User: My target is a Roadblock/LAMTOR2 domain-containing protein from Labilithrix: MQERRKQRSGSRDEALRLLLESVLRRSEASSIAVVDEYGLVVGGAGDEHELDILGAVAEPAASGPMSEACEQLTNGTDVLSRAVSTAHGTMFLAALGERVPRMHEAARGIERIFAMTG

The starting design is an 82-residue minibinder: DEFLAWLRRNRRLRESASDRGREILERIMAQFMILYSLLVRRIRRSSGGESPAERDRRLRSALRELAELWARNAERVIRRYR

Folding the sequences together gives this model.
């Protein structure tokens, strides 16, 4: 059963899941994740295997050219990544693929989600 | 041998970490192990006219880079949760 009120429950994890699923559906990407400053995935959509890859490569991909190891992990697929400053520290919104429309709006949504209490 | 060096670094960091730091280190260690296995599999199965020696050098280089990514994240944990 669809629970439309989950969006108003205040649950950070559910809000993040819904946001990332929505962003992924409109994207030319196979997976998307929010990664913390330690490389751990705090939320994601897509293949779980790919989410672990995004955890490792999100920061490198946002900081400069990807290394050989990172390219092998992604099997040569592009990584789109940007840093997102949140109340819980710097995180990364990263996607394995070619395009994420309105990525800055997604980043602001993530900032709001991590500003939620409870 | 790269794996052994990684294990020694991981043990030393865990011994110096708080309880919360150790918990986070365990999570990034698990992630690293998955990715380590993936790199080994992909490079060993690659075909492209490489000699076995060239493939081995490429594998060792890639695994070192992965270990450096892990080490950077692990150092952040230690700084944050001393």
């Amino acid at each position: 059963m669809q629970e439309r009120r989950k969006q108003r429950s205040g649950s950070r994890d559910e809000a993040l899941r819904l946001l990332l699923e929505s962003v992924l559906r409109r994207s030319e990407a196979s997976s998307i994740a929010v990664v913390d400053e330690y490389g751990l995935v705090v939320g994601g959509a897509g293949d779980e295997h790919e989410l672990d890859i995004l955890g490792a490569v999100a920061e490198p991909a946002a900081s400069g050219p990807m290394s050989e190891a990172c390219e092998q992990l992604t099997n040569g697929t592009d990584v789109l990544s940007r840093a997102v400053s949140t109340a819980h520290g710097t995180m990364f919104l990263a996607a394995l693929g070619e395009r994420v429309p309105r990525m800055h709006e997604a980043a602001r949504g993530i900032e709001r989600i991590f500003a939620m209490t409870g | 041998d790269e794996f052994l060096a990684w294990l020694r670094r991981n043990r030393r960091l865990r011994e110096s970490a708080s309880d919360r730091g150790r918990e986070i280190l365990e999570r990034i260690m698990a992630q690293f192990m998955i990715l380590y296995s993936l790199l080994v599999r992909r490079i060993r199965r690659s075909s492209g006219g490489e000699s076995p020696a060239e493939r081995d050098r490429r594998l060792r280089s890639a695994l070192r880079e992965l270990a450096e990514l892990w080490a950077r994240n692990a150092e952040r944990v230690i700084r944050r949760y001393r």

How does it sit on the target?

Advisor: Its second helix lies along target Leu40, Asp52, Ile53, Gln72 and Leu73. Its third runs from target Ala69 past Glu59 to the loop bearing Glu37 and Tyr38. All structures and outcomes here are computed predictions, untested by experiment.

User: Which way does affinity move with Ala62Leu in the binder?

Advisor: Ala62, in the third helix, touches target Ala69. Predicted affinity stays about level, so the starting design remains the baseline. Leucine also reaches target Glu68 and Gln72, but these polar neighbours may offer it little.

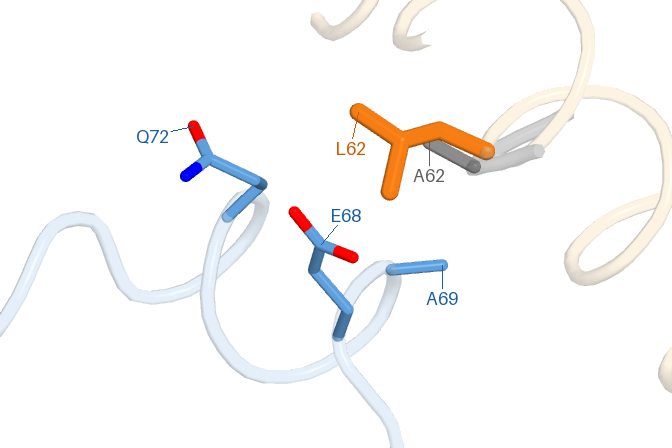
Ala62Leu beside target Glu68, Ala69 and Gln72, with the old side chain gray, the new one orange and target residues blue. In every panel, a dashed line is a polar contact in that particular model; the text goes by what most predictions agree on, which may be fewer bonds.

User: Should I prioritize Glu65Leu?

Advisor: Glu65, a turn further on, hydrogen-bonds to target Ser67 and the Ala69 backbone. There is no particular reason to; modelled binding is about the same. Leucine loses those bonds but still touches target Ala69, and new packing elsewhere may compensate.

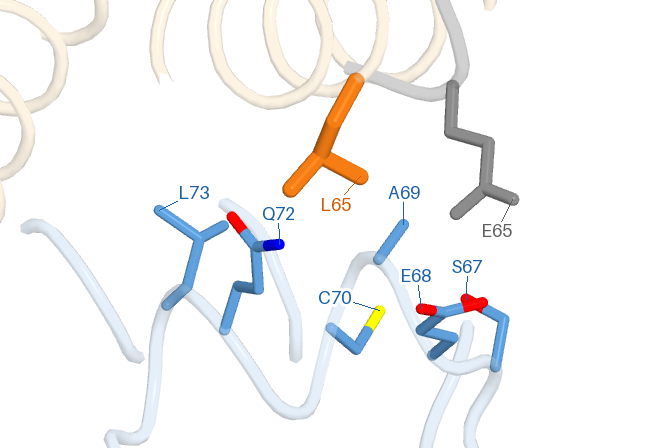
Glu65Leu near target Ser67, Glu68 and Ala69.

User: Would Ile28Tyr tighten or loosen the grip?

Advisor: Ile28, in the second helix, rests against target Leu40. The predicted grip loosens greatly. Tyrosine cannot be placed reliably, so crowding by its ring is only a guess.

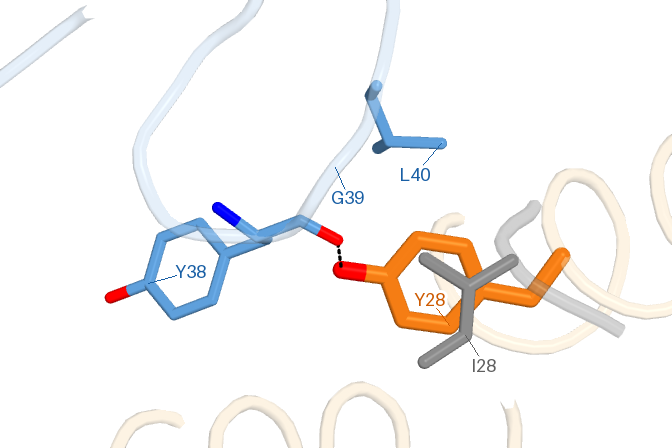
Ile28Tyr beside target Tyr38, Gly39 and Leu40.

User: Is Asn73Arg affinity-enhancing, reducing or neutral?

Advisor: Asn73, in the third helix, touches target Tyr38 and hydrogen-bonds to its backbone. The substitution is predicted to enhance affinity, and this variant becomes the baseline. Arginine contacts target Tyr38, Gly39 and Ala56, bonds to the Gly55 and Ala56 backbones, and forms a salt bridge with Glu59. Its length and positive charge probably let it link the target's loop to the neighbouring acidic helix.

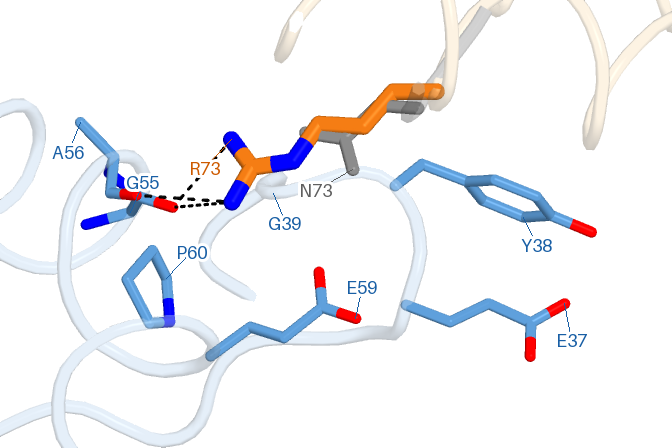
Asn73Arg among target Tyr38, Gly55, Ala56 and Glu59.

User: Where does Leu39Tyr take affinity?

Advisor: Leu39, in the second helix, nestles against target Ala69, Gln72 and Leu73. Predicted affinity moves downward. Tyrosine keeps those partners, but binder Leu35 and Leu38 lose target Leu73, suggesting that the ring displaces its neighbours.

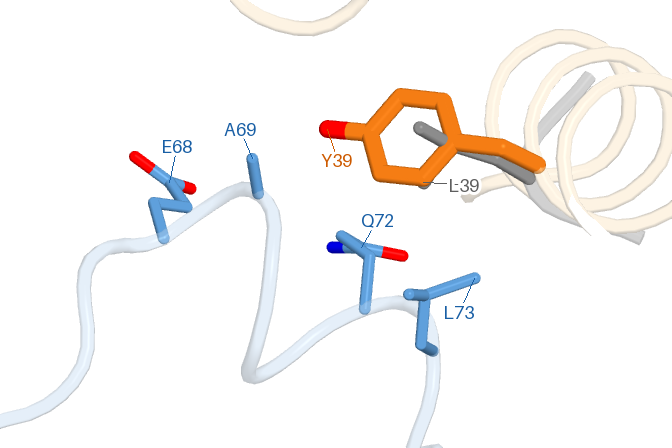
Leu39Tyr beside target Ala69, Gln72 and Leu73.

User: Is Arg76Glu worth prioritizing?

Advisor: Arg76, in the third helix, pairs with target Glu59, bonds to the Glu37 backbone and touches Tyr38. Deprioritize this variant; computed binding falls. Glutamate keeps only the Tyr38 contact and brings negative charge near target Glu37, probably replacing attraction with repulsion.

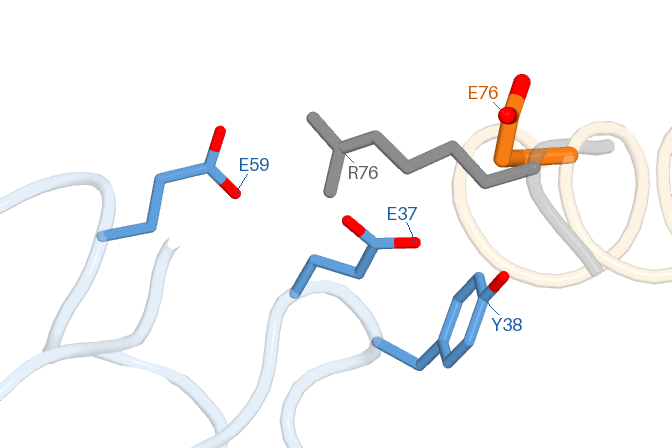
Arg76Glu with target Glu37, Tyr38 and Glu59.

User: Would Leu69Tyr, Arg73Phe and Arg80Met together tighten or loosen the hold?

Advisor: Along the third helix, Leu69 grazes target Ala56 and Pro60, Arg73 links target Tyr38 to Glu59, and Arg80 bonds to target Glu37 and Tyr38. The modelled hold becomes far looser. Tyr69 packs more fully, but Phe73 merely lies against the target loop and Met80 only skims target Tyr38. Losing two salt bridges and several hydrogen bonds is a plausible cause, though no substitution is isolated.

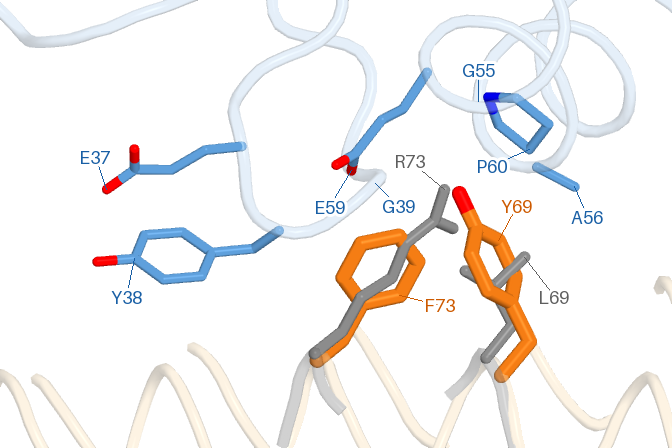
Arg73Phe and Leu69Tyr near target Tyr38, Ala56, Glu59 and Pro60.

User: Categorise the combination of Met29Ala, Arg58Lys and Ser61Arg.

Advisor: Met29 in the second helix and Ser61 in the third have no stable target contact, while Arg58 forms a salt bridge with target Glu68. The prediction is affinity-enhancing, and all three join Arg73 in the baseline. Ala29 stays off the target, Lys58 touches target Glu68 without the bridge, and Arg61 brushes it. Binder Gln31 and Glu65 shift hydrogen bonds to target Asp52 and the Glu68 backbone, respectively. Extra positive charge near that glutamate may help, but the contacts give no clear explanation.

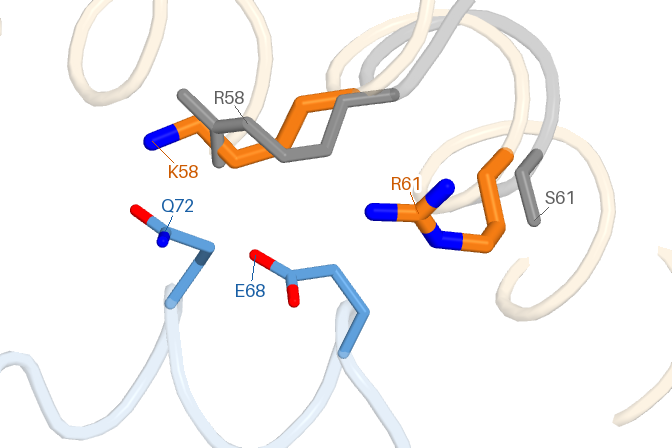
Arg58Lys and Ser61Arg near target Glu68 and Gln72.

User: Which direction does affinity go with Ile43Asn, Lys58His and Val77Leu?

Advisor: The existing residues touch target Gln72, Glu68 and Tyr38, respectively. Computed affinity goes sharply downward. Asn43 loses its contact, His58 scarcely reaches target Glu68 and Gln72, and Leu77 keeps target Tyr38 while binder Ile24 loses it. Reduced packing and positive charge could both contribute.

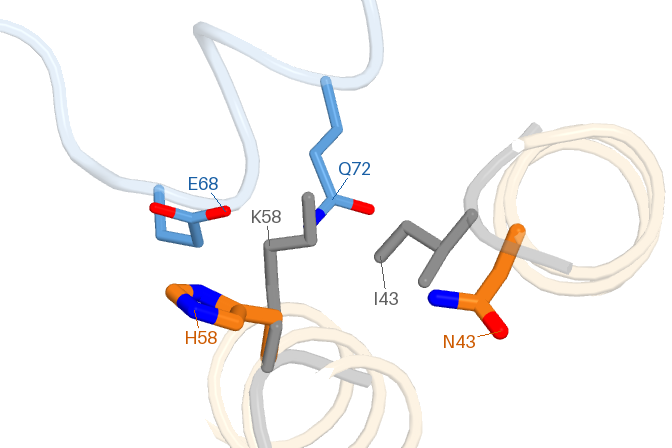
Lys58His and Ile43Asn near target Glu68 and Gln72.

User: Should a variant with Ala30Gly, Ser37Pro and Ala62Leu be high on my list?

Advisor: Ala30 and Ser37, in the second helix, make no lasting target contact; Ala62 touches target Ala69. Move it down the list, as predicted binding falls. Gly30 and Pro37 remain off the target, and Leu62 adds target Glu68. Since Ala62Leu alone is about neutral in the starting design, the likelier cause is that glycine and proline destabilize the helix.

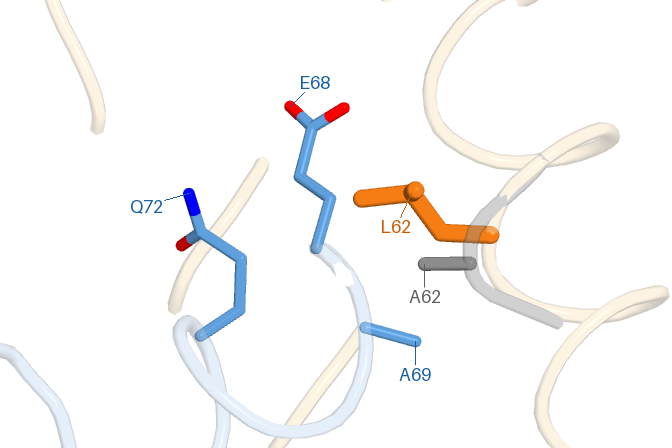
Ala62Leu with target Glu68, Ala69 and Gln72.

User: Tighter or looser with Val77Ile?

Advisor: Val77, late in the third helix, leans on target Tyr38. The expected grip is looser. Isoleucine retains that contact, but binder Ile24 loses it, as in the variant containing Leu77. Even one extra carbon may disturb the fit around this ring.

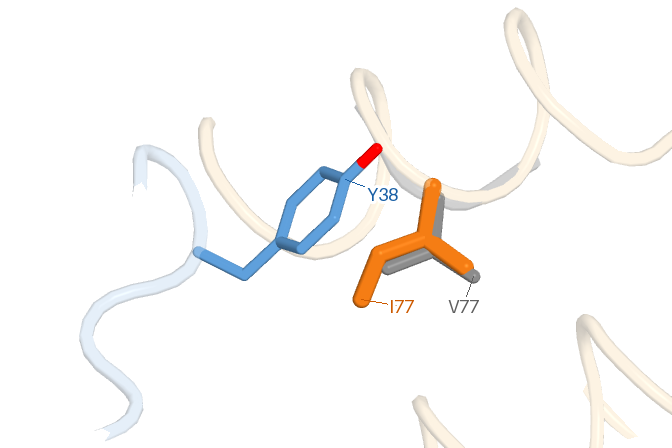
Val77Ile beside target Tyr38.

User: How would you classify Tyr81Leu?

Advisor: Tyr81, in the binder's tail, also lies against target Tyr38. The substitution is modelled as affinity-reducing. Leucine hardly reaches that ring, suggesting that the larger aromatic side chain supplies useful packing.

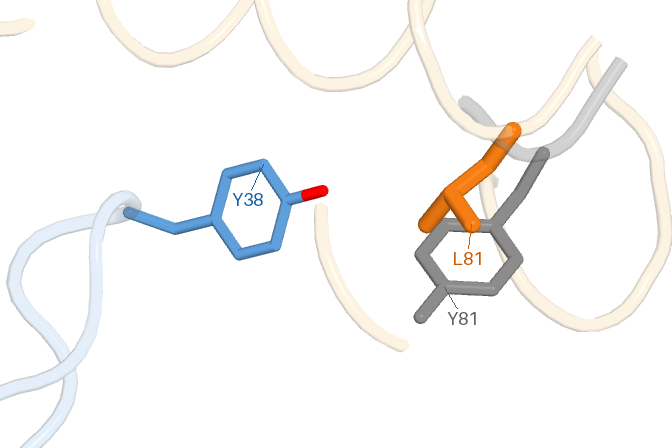
Tyr81Leu beside target Tyr38.

User: Which way does Leu39Phe shift affinity?

Advisor: Leu39 still meets target Ala69, Gln72 and Leu73. Predicted affinity drops steeply. Phenylalanine touches all three, but binder Leu38 again loses target Leu73. With tyrosine also unfavorable, ring bulk is a likelier problem than the hydroxyl group, although the contacts don't explain the size of this drop.

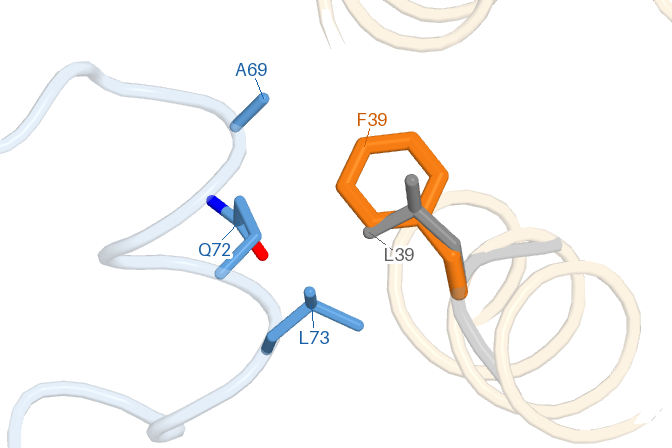
Leu39Phe among target Ala69, Gln72 and Leu73.

User: Does Arg42Leu deserve priority?

Advisor: Arg42, late in the second helix, bonds to the backbones of target Gln72 and Leu73 and touches Asn75. Nothing argues for priority; computed binding is roughly unchanged, and the baseline stands. Leucine packs against target Leu73, perhaps offsetting the lost bonds.

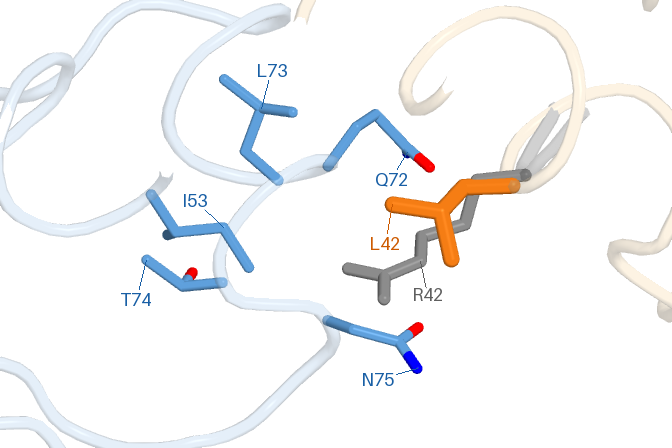
Arg42Leu near target Gln72, Leu73 and Asn75.

User: Would Arg27Phe, Leu39Phe and Glu65Val strengthen or weaken the grip?

Advisor: Arg27 touches target Leu40, Leu39 meets target Ala69, Gln72 and Leu73, and Glu65 bonds to the target backbone at Glu68 and Ala69. The predicted grip weakens greatly. Phe27 keeps target Leu40, Phe39 retains only target Leu73, and Val65 touches target Ala69 without hydrogen bonds. Leu39Phe is very costly alone and could suffice, leaving the other two effects unclear.

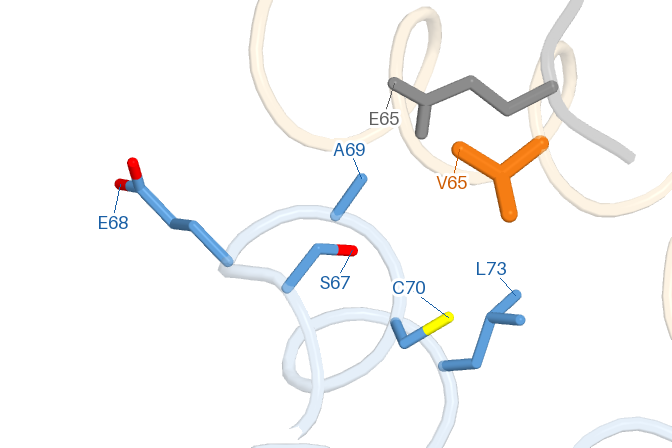
Glu65Val near target Ser67, Glu68 and Ala69.

User: Which category fits Arg42Gln?

Advisor: Arg42 has its bonds to the target backbone at Gln72 and Leu73, plus contact with Asn75. The prediction is about affinity-neutral, so arginine stays. Glutamine only grazes those three residues, which suggests that arginine's bonds contribute little overall.

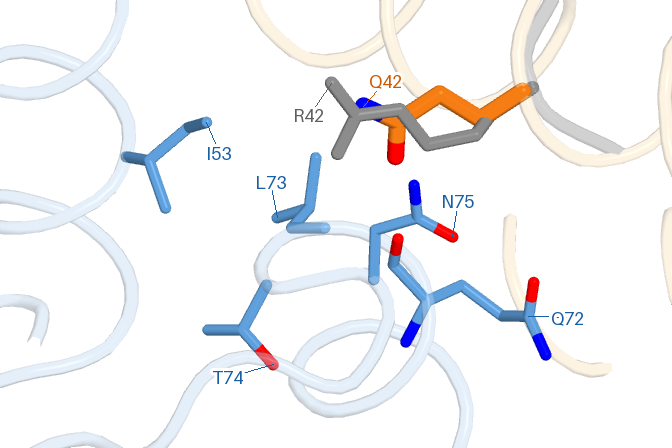
Arg42Gln near target Gln72, Leu73 and Asn75.

User: Which design comes out best overall?

Advisor: The one carrying Met29Ala, Arg58Lys, Ser61Arg and Asn73Arg, predicted to bind far better than the start: DEFLAWLRRNRRLRESASDRGREILERIAAQFMILYSLLVRRIRRSSGGESPAERDRKLRRALRELAELWARRAERVIRRYR

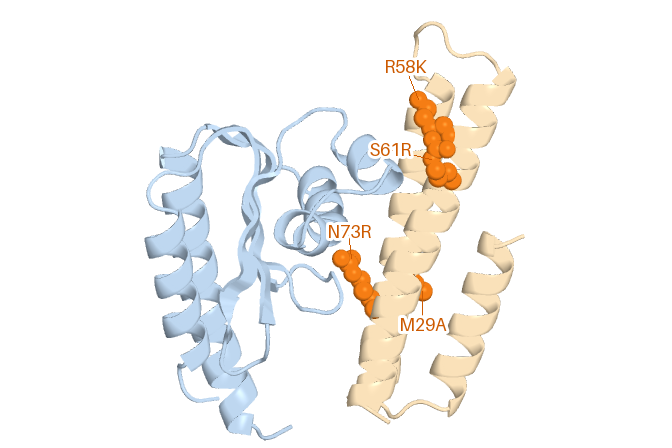
The final complex, with the target pale blue, the binder pale orange and side chains that differ from the start as orange spheres.

User: What does this target want from a binder?

Advisor: The predictions favor long, positive side chains facing target Glu37 and Glu59: binder Arg73 and Arg76, and less certainly Arg80. They also favor binder Ala29, Lys58 and Arg61 as a set, with the last two near target Glu68.

Packing appears sensitive to size. Target Tyr38 is best served by compact Val77 and aromatic Tyr81 on the binder, and the patch around target Leu73 by binder Leu39, alongside Leu35 and Leu38. Binder positions 42, 62 and 65 tolerate the single substitutions tried, without predicted gain.

On the binder, the predictions argue against aromatic rings at 39, tyrosine at 28, negative charge at 76, extra bulk at 77 and, probably, glycine or proline within the second helix, even away from the interface.